Minibinder design against bacterial S23 ribosomal protein

The binder covers a helical face of bacterial S23 ribosomal protein, where a stretch of mostly nonpolar side chains is bordered by charged ones. It is a 71-residue minibinder that meets this surface mainly with its first helix, supported by its second helix and nearby loops.

Target sequence: MDLATECYRATSGFPASETYGLTSQIRRSASSIPANIAEGHGRKLTGPFVQFLRIAQGSLKELETHLMLASRLSFLEENRLQDLLQAAEEIGKMIRSMIRRLQEKSA

Starting binder sequence: DENLTDEQLIYKLFFFAEILALFFKDLDDSPEGMKKFKKIMKKFDEDPELVDKIKNMSEEERVEFLEKLVA

Here is the predicted structure of the unmutated complex.
Amino acid sequence: MDLATECYRATSGFPASETYGLTSQIRRSASSIPANIAEGHGRKLTGPFVQFLRIAQGSLKELETHLMLASRLSFLEENRLQDLLQAAEEIGKMIRSMIRRLQEKSA
Amino acid sequence: DENLTDEQLIYKLFFFAEILALFFKDLDDSPEGMKKFKKIMKKFDEDPELVDKIKNMSEEERVEFLEKLVA
Repeated sequence: MDLATECYRATSGFPASETYGLTSQIRRSASSIPANIAEGHGRKLTGPFVQFLRIAQGSLKELETHLMLASRLSFLEENRLQDLLQAAEEIGKMIRSMIRRLQEKSA
Repeated sequence: DENLTDEQLIYKLFFFAEILALFFKDLDDSPEGMKKFKKIMKKFDEDPELVDKIKNMSEEERVEFLEKLVA
């Protein structure tokens, strides 16, 4: 009785709690990317723009990390993980390309 | 893509990031939601000028336009 009760309590609370907390972290990381792109684009100077693009890169890495954790915890199917990571890779390529273009202009 | 102007690349980047953020905001991680998301991304790849068509739209107008485009 006691062992079975403890197993139910642990599993019942754990998956729901982790899904909610991890979802919040995923949402925050994801929304930070366009917010920093917009903030940097609104600046007058190339240097600050590049700095905000680097912040967006950090948020993108954070999002990828959270997505991989969600998959390891079985909250996210592997095929959906790969689709989302592919989307993140495309965004990452565009950020790197934009930084390169901005740095070439300031050189 | 390499043929994009700086402005086209900035807006394409912003729209991809915005669409990804909206996907997670609505918790639409279903297979159907993922299919719509992937179709939108493919449309940007198929039409480099798509960004110019929508860059002056409001967020609501962009979402409605893109949903109709991939419906």

The nonpolar stretch includes target Pro34, Ile37, Leu63, Leu84, Ile91, Met94 and Met98, with Arg27, Arg80, Asp83, Arg101 and Lys105 around its edges. Every structure and outcome here is computed, and none rests on a binding measurement. Each step mutates the running best, which at first is the starting binder.

Step 1. With Ile10Tyr and Leu27Met, the modelled complex seems more tightly bound. In the first helix, binder Ile10 lies against target His41, Phe49 and Met98, whereas the tyrosine meets Ile37 and His41. In the loop after that helix, Leu27 touches target Thr23 and Arg27, and the methionine reaches the target's Phe14 instead. An aromatic ring beside a histidine and a flexible chain in a loop are both plausible fits, but neither mutation can be credited separately. Both are carried forward.

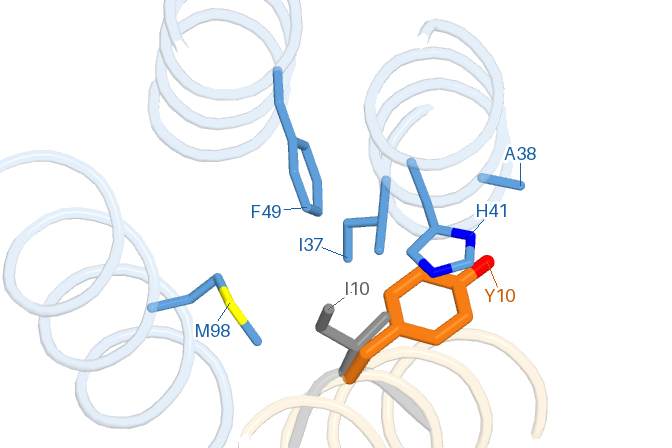
Ile10Tyr near target Ile37, His41, Phe49 and Met98, with the old side chain in gray, the new one in orange and target residues in blue. Each close-up shows one of several predicted models, with close polar atoms joined by dashes; some don't hold up in repeat predictions, and the text doesn't count them.

Step 2. In simulations of the complex, the Ala17Phe and Glu18Ile variant is predicted to bind far less favorably than the running best. Binder Ala17 sits against target Ile33 and Pro34, while Glu18 only grazes Pro34. The variant cannot be placed reliably on the target, so its contacts are unknown. A phenyl ring may be too bulky for the alanine's space, though the paired change leaves the cause open. Neither mutation is kept.

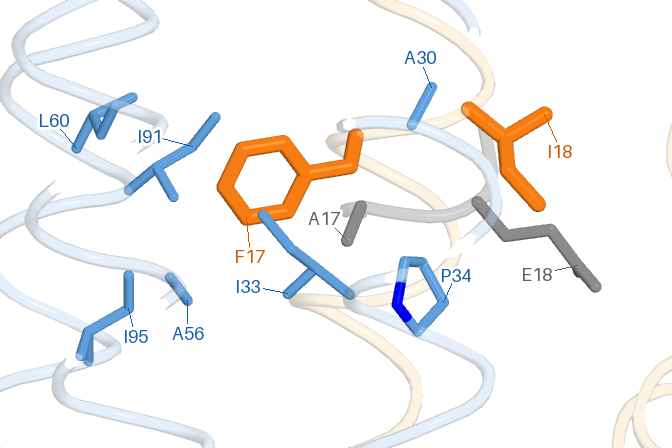
Ala17Phe and Glu18Ile with target Ala30, Ile33, Pro34 and Ile91.

Step 3. The binder bearing Tyr10Phe is predicted to engage the target about as tightly as the running best does. The ring keeps its contacts with target Ile37 and His41 and adds Phe49. The tyrosine hydroxyl therefore seems to contribute little, with the ring doing the packing in both versions. Tyr10 stays.

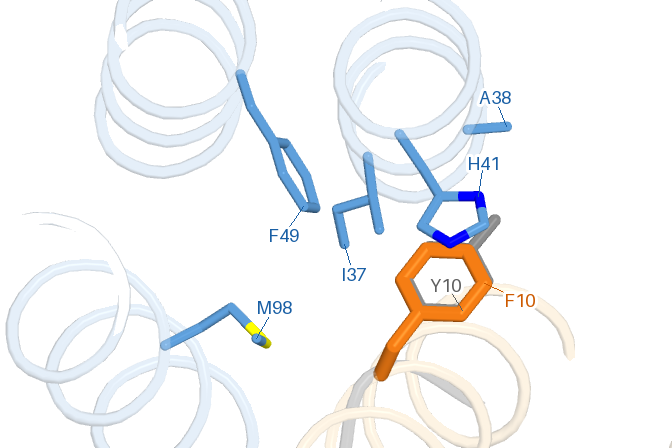
Tyr10Phe beside target Ile37, His41 and Phe49.

Step 4. Following Glu18Leu, predicted binding is reduced. Leucine, like glutamate, only brushes target Pro34, and binder Phe16 loses contact with target Glu90 and Ile91. The local contacts do not explain the decline. Possibly a charged side chain suits this peripheral spot better than a greasy one with little to cover. Glu18 is retained.

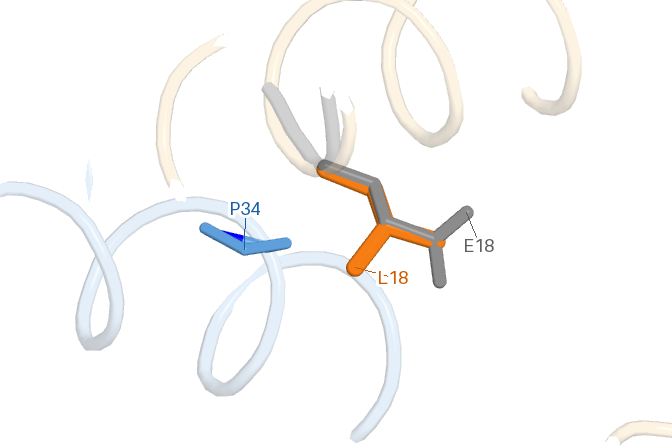
Glu18Leu next to target Pro34.

Step 5. With Leu9Gln, the computed complex seems more loosely bound. Binder Leu9, early in the first helix, nestles among target Met94, Ser97, Met98 and Arg101. Glutamine keeps only Arg101, with which it forms a hydrogen bond. That bond apparently fails to repay the lost nonpolar packing against the methionines, and the mutation is dropped.

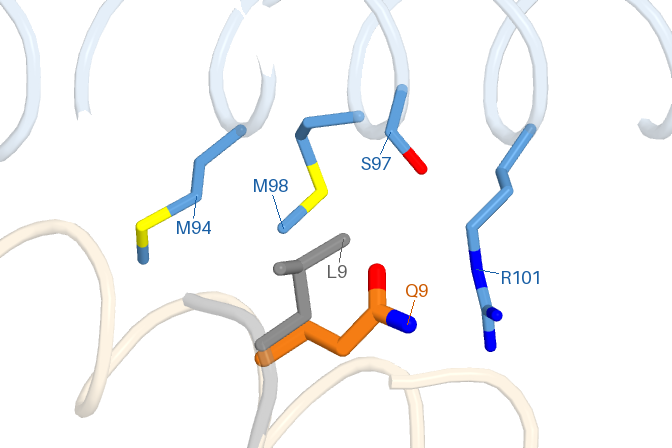
Leu9Gln among target Met94, Ser97, Met98 and Arg101.

Step 6. In simulations, the Leu4Ala and Phe24Leu variant is expected to bind about as favorably as the running best. In the binder's opening loop, the backbone of Leu4 hydrogen-bonds to target Arg101, while alanine makes no lasting contact. At the end of the first helix, leucine preserves the packing of Phe24 against target Ile26, Ala30, Leu63 and Leu84, but gives up Leu67 and a backbone hydrogen bond to Arg27. A smaller hydrophobic residue seems to cover enough of this patch, at least in this pairing. The running best is unchanged.

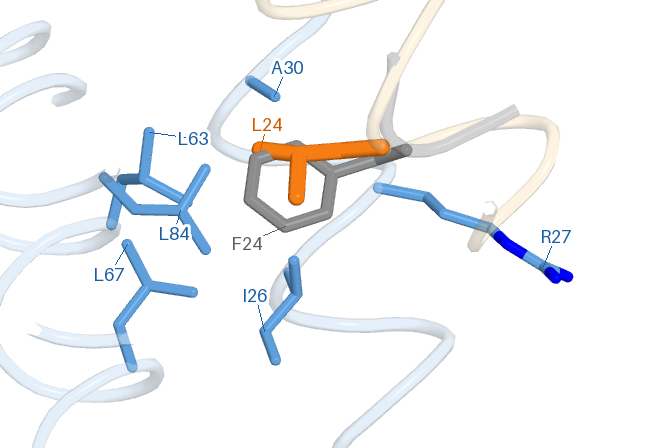
Phe24Leu with target Ile26, Arg27, Ala30, Leu63, Leu67 and Leu84.

Step 7. The binder bearing Leu20Gly is predicted to engage the target less tightly than the running best does. Binder Leu20 bridges target Leu63 and Ile91, and glycine has no side chain to do so. Binder Leu13 and Phe16 also lose touch with Ile91. The likely cost is an unfilled hydrophobic space, perhaps compounded by glycine's tendency to loosen a helix. Leu20 stays.

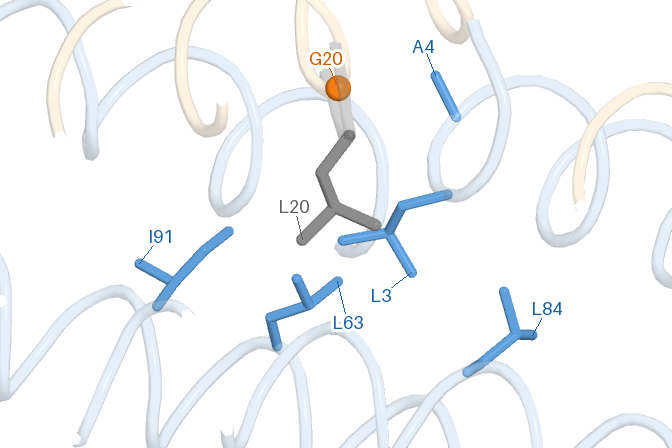
Leu20Gly near target Leu63, Leu84 and Ile91.

Step 8. Following Ala17Ile and Glu18Arg, predicted binding is sharply reduced. No trustworthy bound arrangement emerges to compare with the packing of binder Ala17 on target Ile33 and Pro34. As in step 2, position 17 grows while position 18 loses its negative charge. Crowding by the branched isoleucine is a reasonable suspicion, but the arginine could also contribute. Both mutations are discarded.

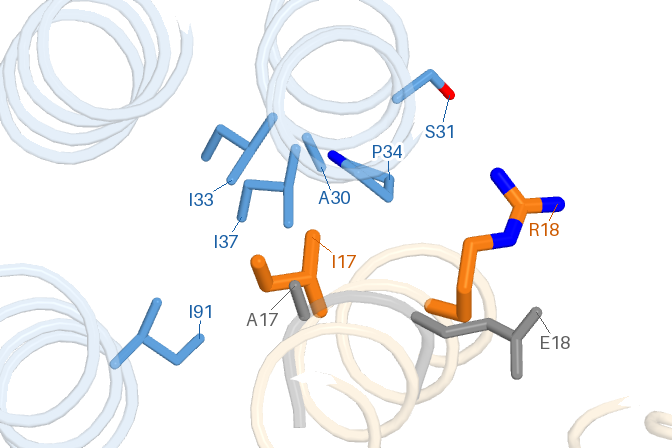
Ala17Ile and Glu18Arg with target Ala30, Ser31, Ile33, Pro34 and Ile37.

Step 9. With Ala21Ser, the modelled complex seems about as tightly bound as before. Both residues rest on target Ala30 and Pro34 from the binder's first helix. Serine is evidently small enough to fit, but its hydroxyl finds no hydrogen-bond partner on the target. Ala21 remains.

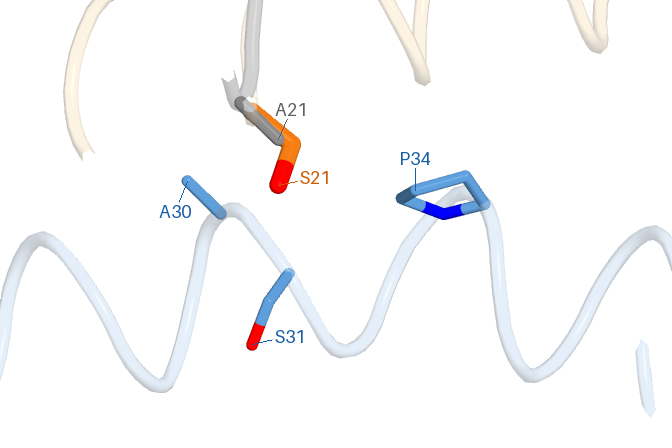
Ala21Ser facing target Ala30, Ser31 and Pro34.

Step 10. In simulations, the Phe14Thr variant is predicted to bind much less favorably than the running best. The binder's Phe14 covers target Pro34 and Ala38, whereas threonine merely skims Ile37. Packing also slips elsewhere along the helix, at binder Leu13, Phe16 and Leu20. Proline and alanine offer a low, nonpolar surface that a broad ring can cover and a short polar side chain probably cannot. The phenylalanine is kept.

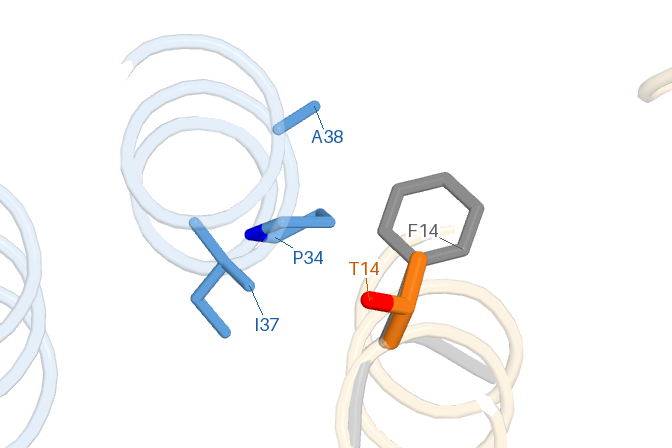
Phe14Thr beside target Pro34, Ile37 and Ala38.

Step 11. The binder bearing Met34Arg is predicted to engage the target less tightly than the running best does. From the second helix, binder Met34 lies against target Arg80, Asp83 and Leu84. Arginine retains only Arg80, bringing positive charges together, and forms no salt bridge with Asp83. Repulsion and the lost leucine contact probably both count against it. Met34 stays.

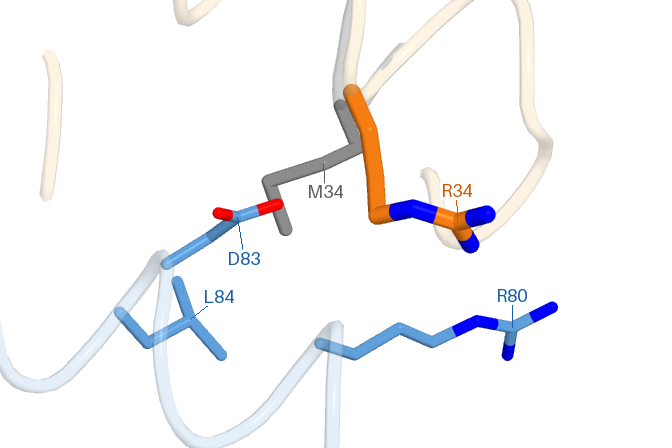
Met34Arg near target Arg80, Asp83 and Leu84.

Step 12. Following Glu18Leu and Leu20Ile, predicted binding is reduced. Binder position 18 again only grazes target Pro34. Isoleucine at position 20 keeps target Ile91 but trades Leu63 for Ala87, and binder Ala21 loses target Ala30. Because Glu18Leu is unfavorable by itself in step 4, the decline cannot be pinned on the isoleucine's different branching. Neither mutation is adopted.

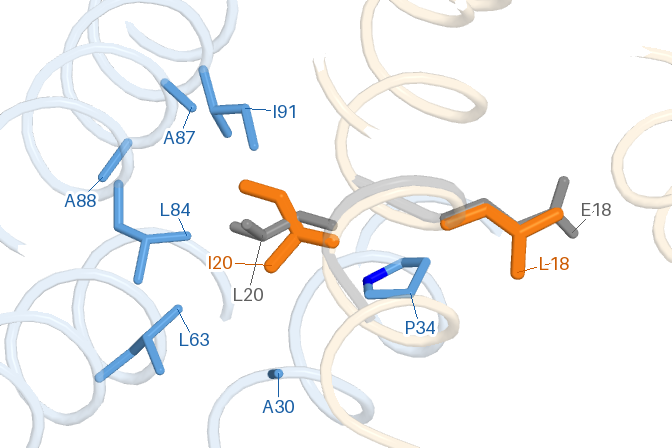
Leu20Ile and Glu18Leu with target Pro34, Leu63, Ala87 and Ile91.

Step 13. With Glu18Ala and Phe23Leu, the computed complex seems more loosely bound. Alanine at binder position 18 is as marginal a contact for target Pro34 as glutamate. Near the end of the first helix, Phe23 reaches target Leu84, while the shorter leucine holds no steady contact. The lost reach may matter, but so may removing the glutamate, and this pair cannot separate them. Both are set aside.

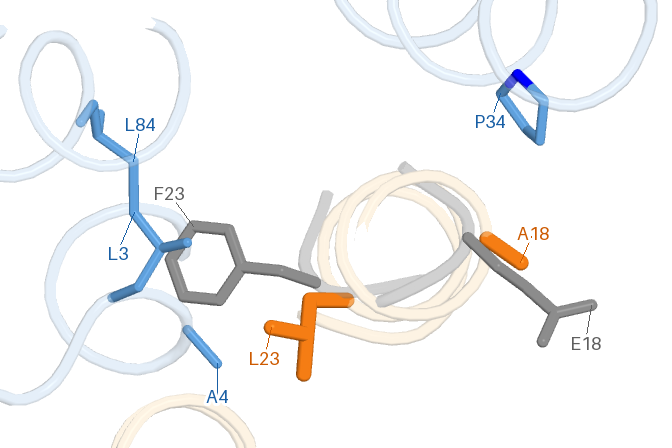
Phe23Leu and Glu18Ala with target Leu84 and Pro34.

Step 14. In simulations, the Asp6Gln variant is predicted to bind less favorably than the running best. At the start of the first helix, binder Asp6 forms salt bridges with target Arg101 and Lys105. Neutral glutamine loses these and leans on target Met98 instead. This positively charged edge appears to reward an opposite charge more than extra packing, so Asp6 is retained.

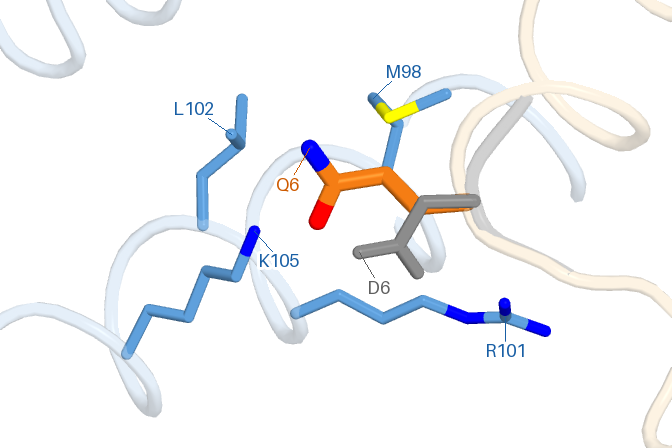
Asp6Gln near target Met98, Arg101 and Lys105.

Step 15. The binder bearing Phe16Met is predicted to engage the target much more tightly than the running best does. Midway along the first helix, Phe16 touches target Glu90, Ile91 and Met94, while methionine keeps only Met94. Elsewhere, the backbone of binder Lys25 gains a hydrogen bond to target Arg27, and binder Asp29 settles against target Arg80. Less helpfully, binder Ala17 loses target Ile33, and binder Asp45 nears the like-charged target Glu90. These contacts do not readily explain so large a gain, though a slimmer, flexible side chain may let the helix seat better. The variant becomes the running best.

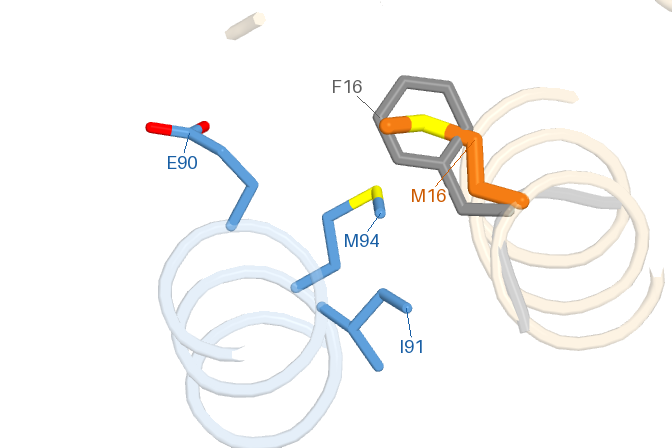
Phe16Met beside target Glu90, Ile91 and Met94.

Step 16. Following Lys25Gln, predicted binding is essentially unaltered. At the end of the binder's first helix, the backbone hydrogen bond to target Arg27 persists, and glutamine adds a hydrogen bond to target Ser31. Such a bond may gain little if it simply replaces one with water. Lys25 stays.

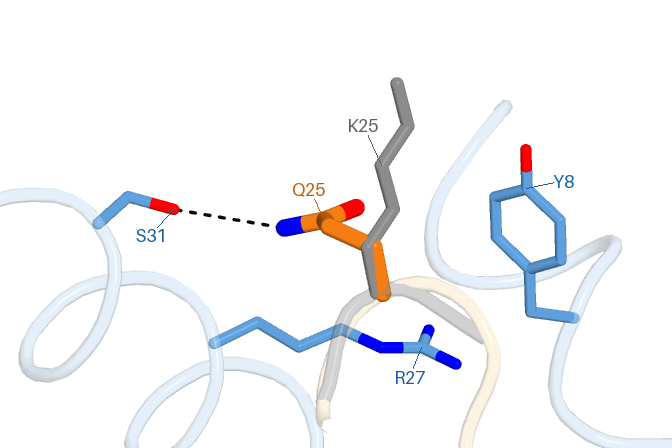
Lys25Gln near target Arg27 and Ser31.

Step 17. With Leu13Tyr and Lys25Gln, the modelled complex seems far more loosely bound. Binder Leu13 fits among target Ile37, Met94 and Ile95, and Lys25 bonds to target Arg27 through its backbone, but the variant has no dependable bound structure. Since Lys25Gln alone makes little difference in step 16, tyrosine is the likely cause. Its long ring and hydroxyl may be hard to bury in this nonpolar pocket. Neither mutation is kept.

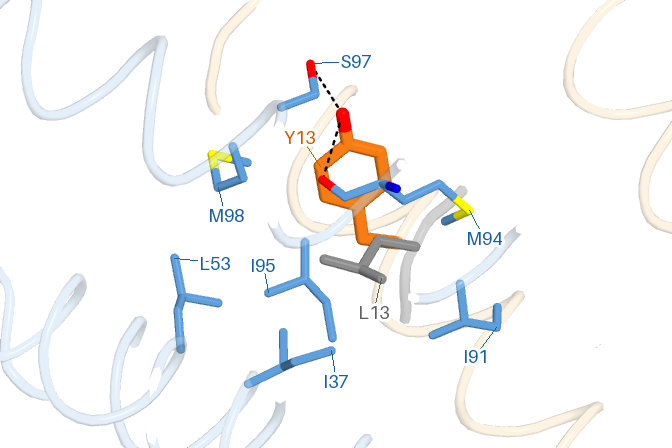
Leu13Tyr among target Ile37, Ile91, Met94 and Ile95.

Step 18. In simulations, the Ala17Met variant is expected to bind far less favorably than the running best. Binder Ala17 rests on target Pro34, and with methionine the binder again cannot be positioned with confidence. This time position 17 changes alone. Together with steps 2 and 8, that suggests the helix passes too close to the target here for a large side chain, even a flexible one. Ala17 stays.

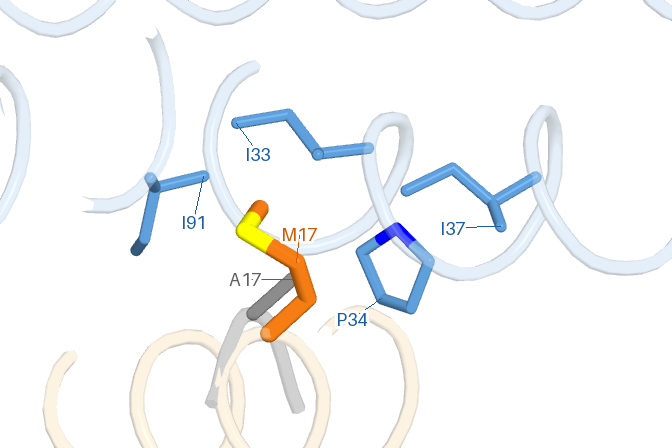
Ala17Met with target Ile33, Pro34, Ile37 and Ile91.

The overall best is the design from step 15, which carries Ile10Tyr, Phe16Met and Leu27Met. It is predicted to bind far better than the starting binder, with a confidently modelled interface. In this structure, binder Tyr10 also touches target Phe49, and binder Met27 rests on target Thr23.

Final binder sequence: DENLTDEQLYYKLFFMAEILALFFKDMDDSPEGMKKFKKIMKKFDEDPELVDKIKNMSEEERVEFLEKLVA

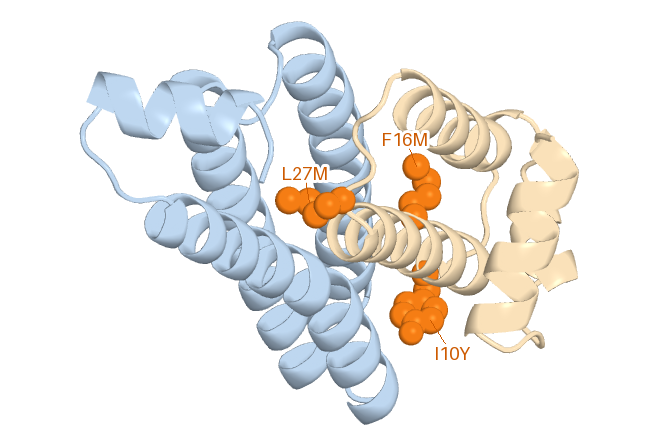
The whole final complex, with the target in pale blue, the binder in pale orange and the side chains that differ from the start as orange spheres.

For this target, the predictions favor a first helix with a hydrophobic face closely matched in size to the surface beneath it. Binder Leu9 and Leu13 cover the region around target Met94, Phe14 lies over target Pro34 and Ala38, and Leu20 spans target Leu63 and Ile91. Position 16 does much better with methionine than phenylalanine, and position 17 is best left as alanine. There is more latitude at position 10 (tyrosine or phenylalanine), 21 (alanine or serine), 25 (lysine or glutamine) and probably 24 (phenylalanine or leucine). Support for Tyr10 and Met27 over the starting residues applies to the pair.

At the edges, the predictions favor an acidic binder residue 6 facing target Arg101 and Lys105, an uncharged, hydrophobic residue 34 beside target Arg80 and Leu84, and keeping binder Glu18 despite its slight contact. They argue against bulk at binder position 17, tyrosine at 13, polar replacements at 9 or 14, glycine at 20 and a positive charge at 34.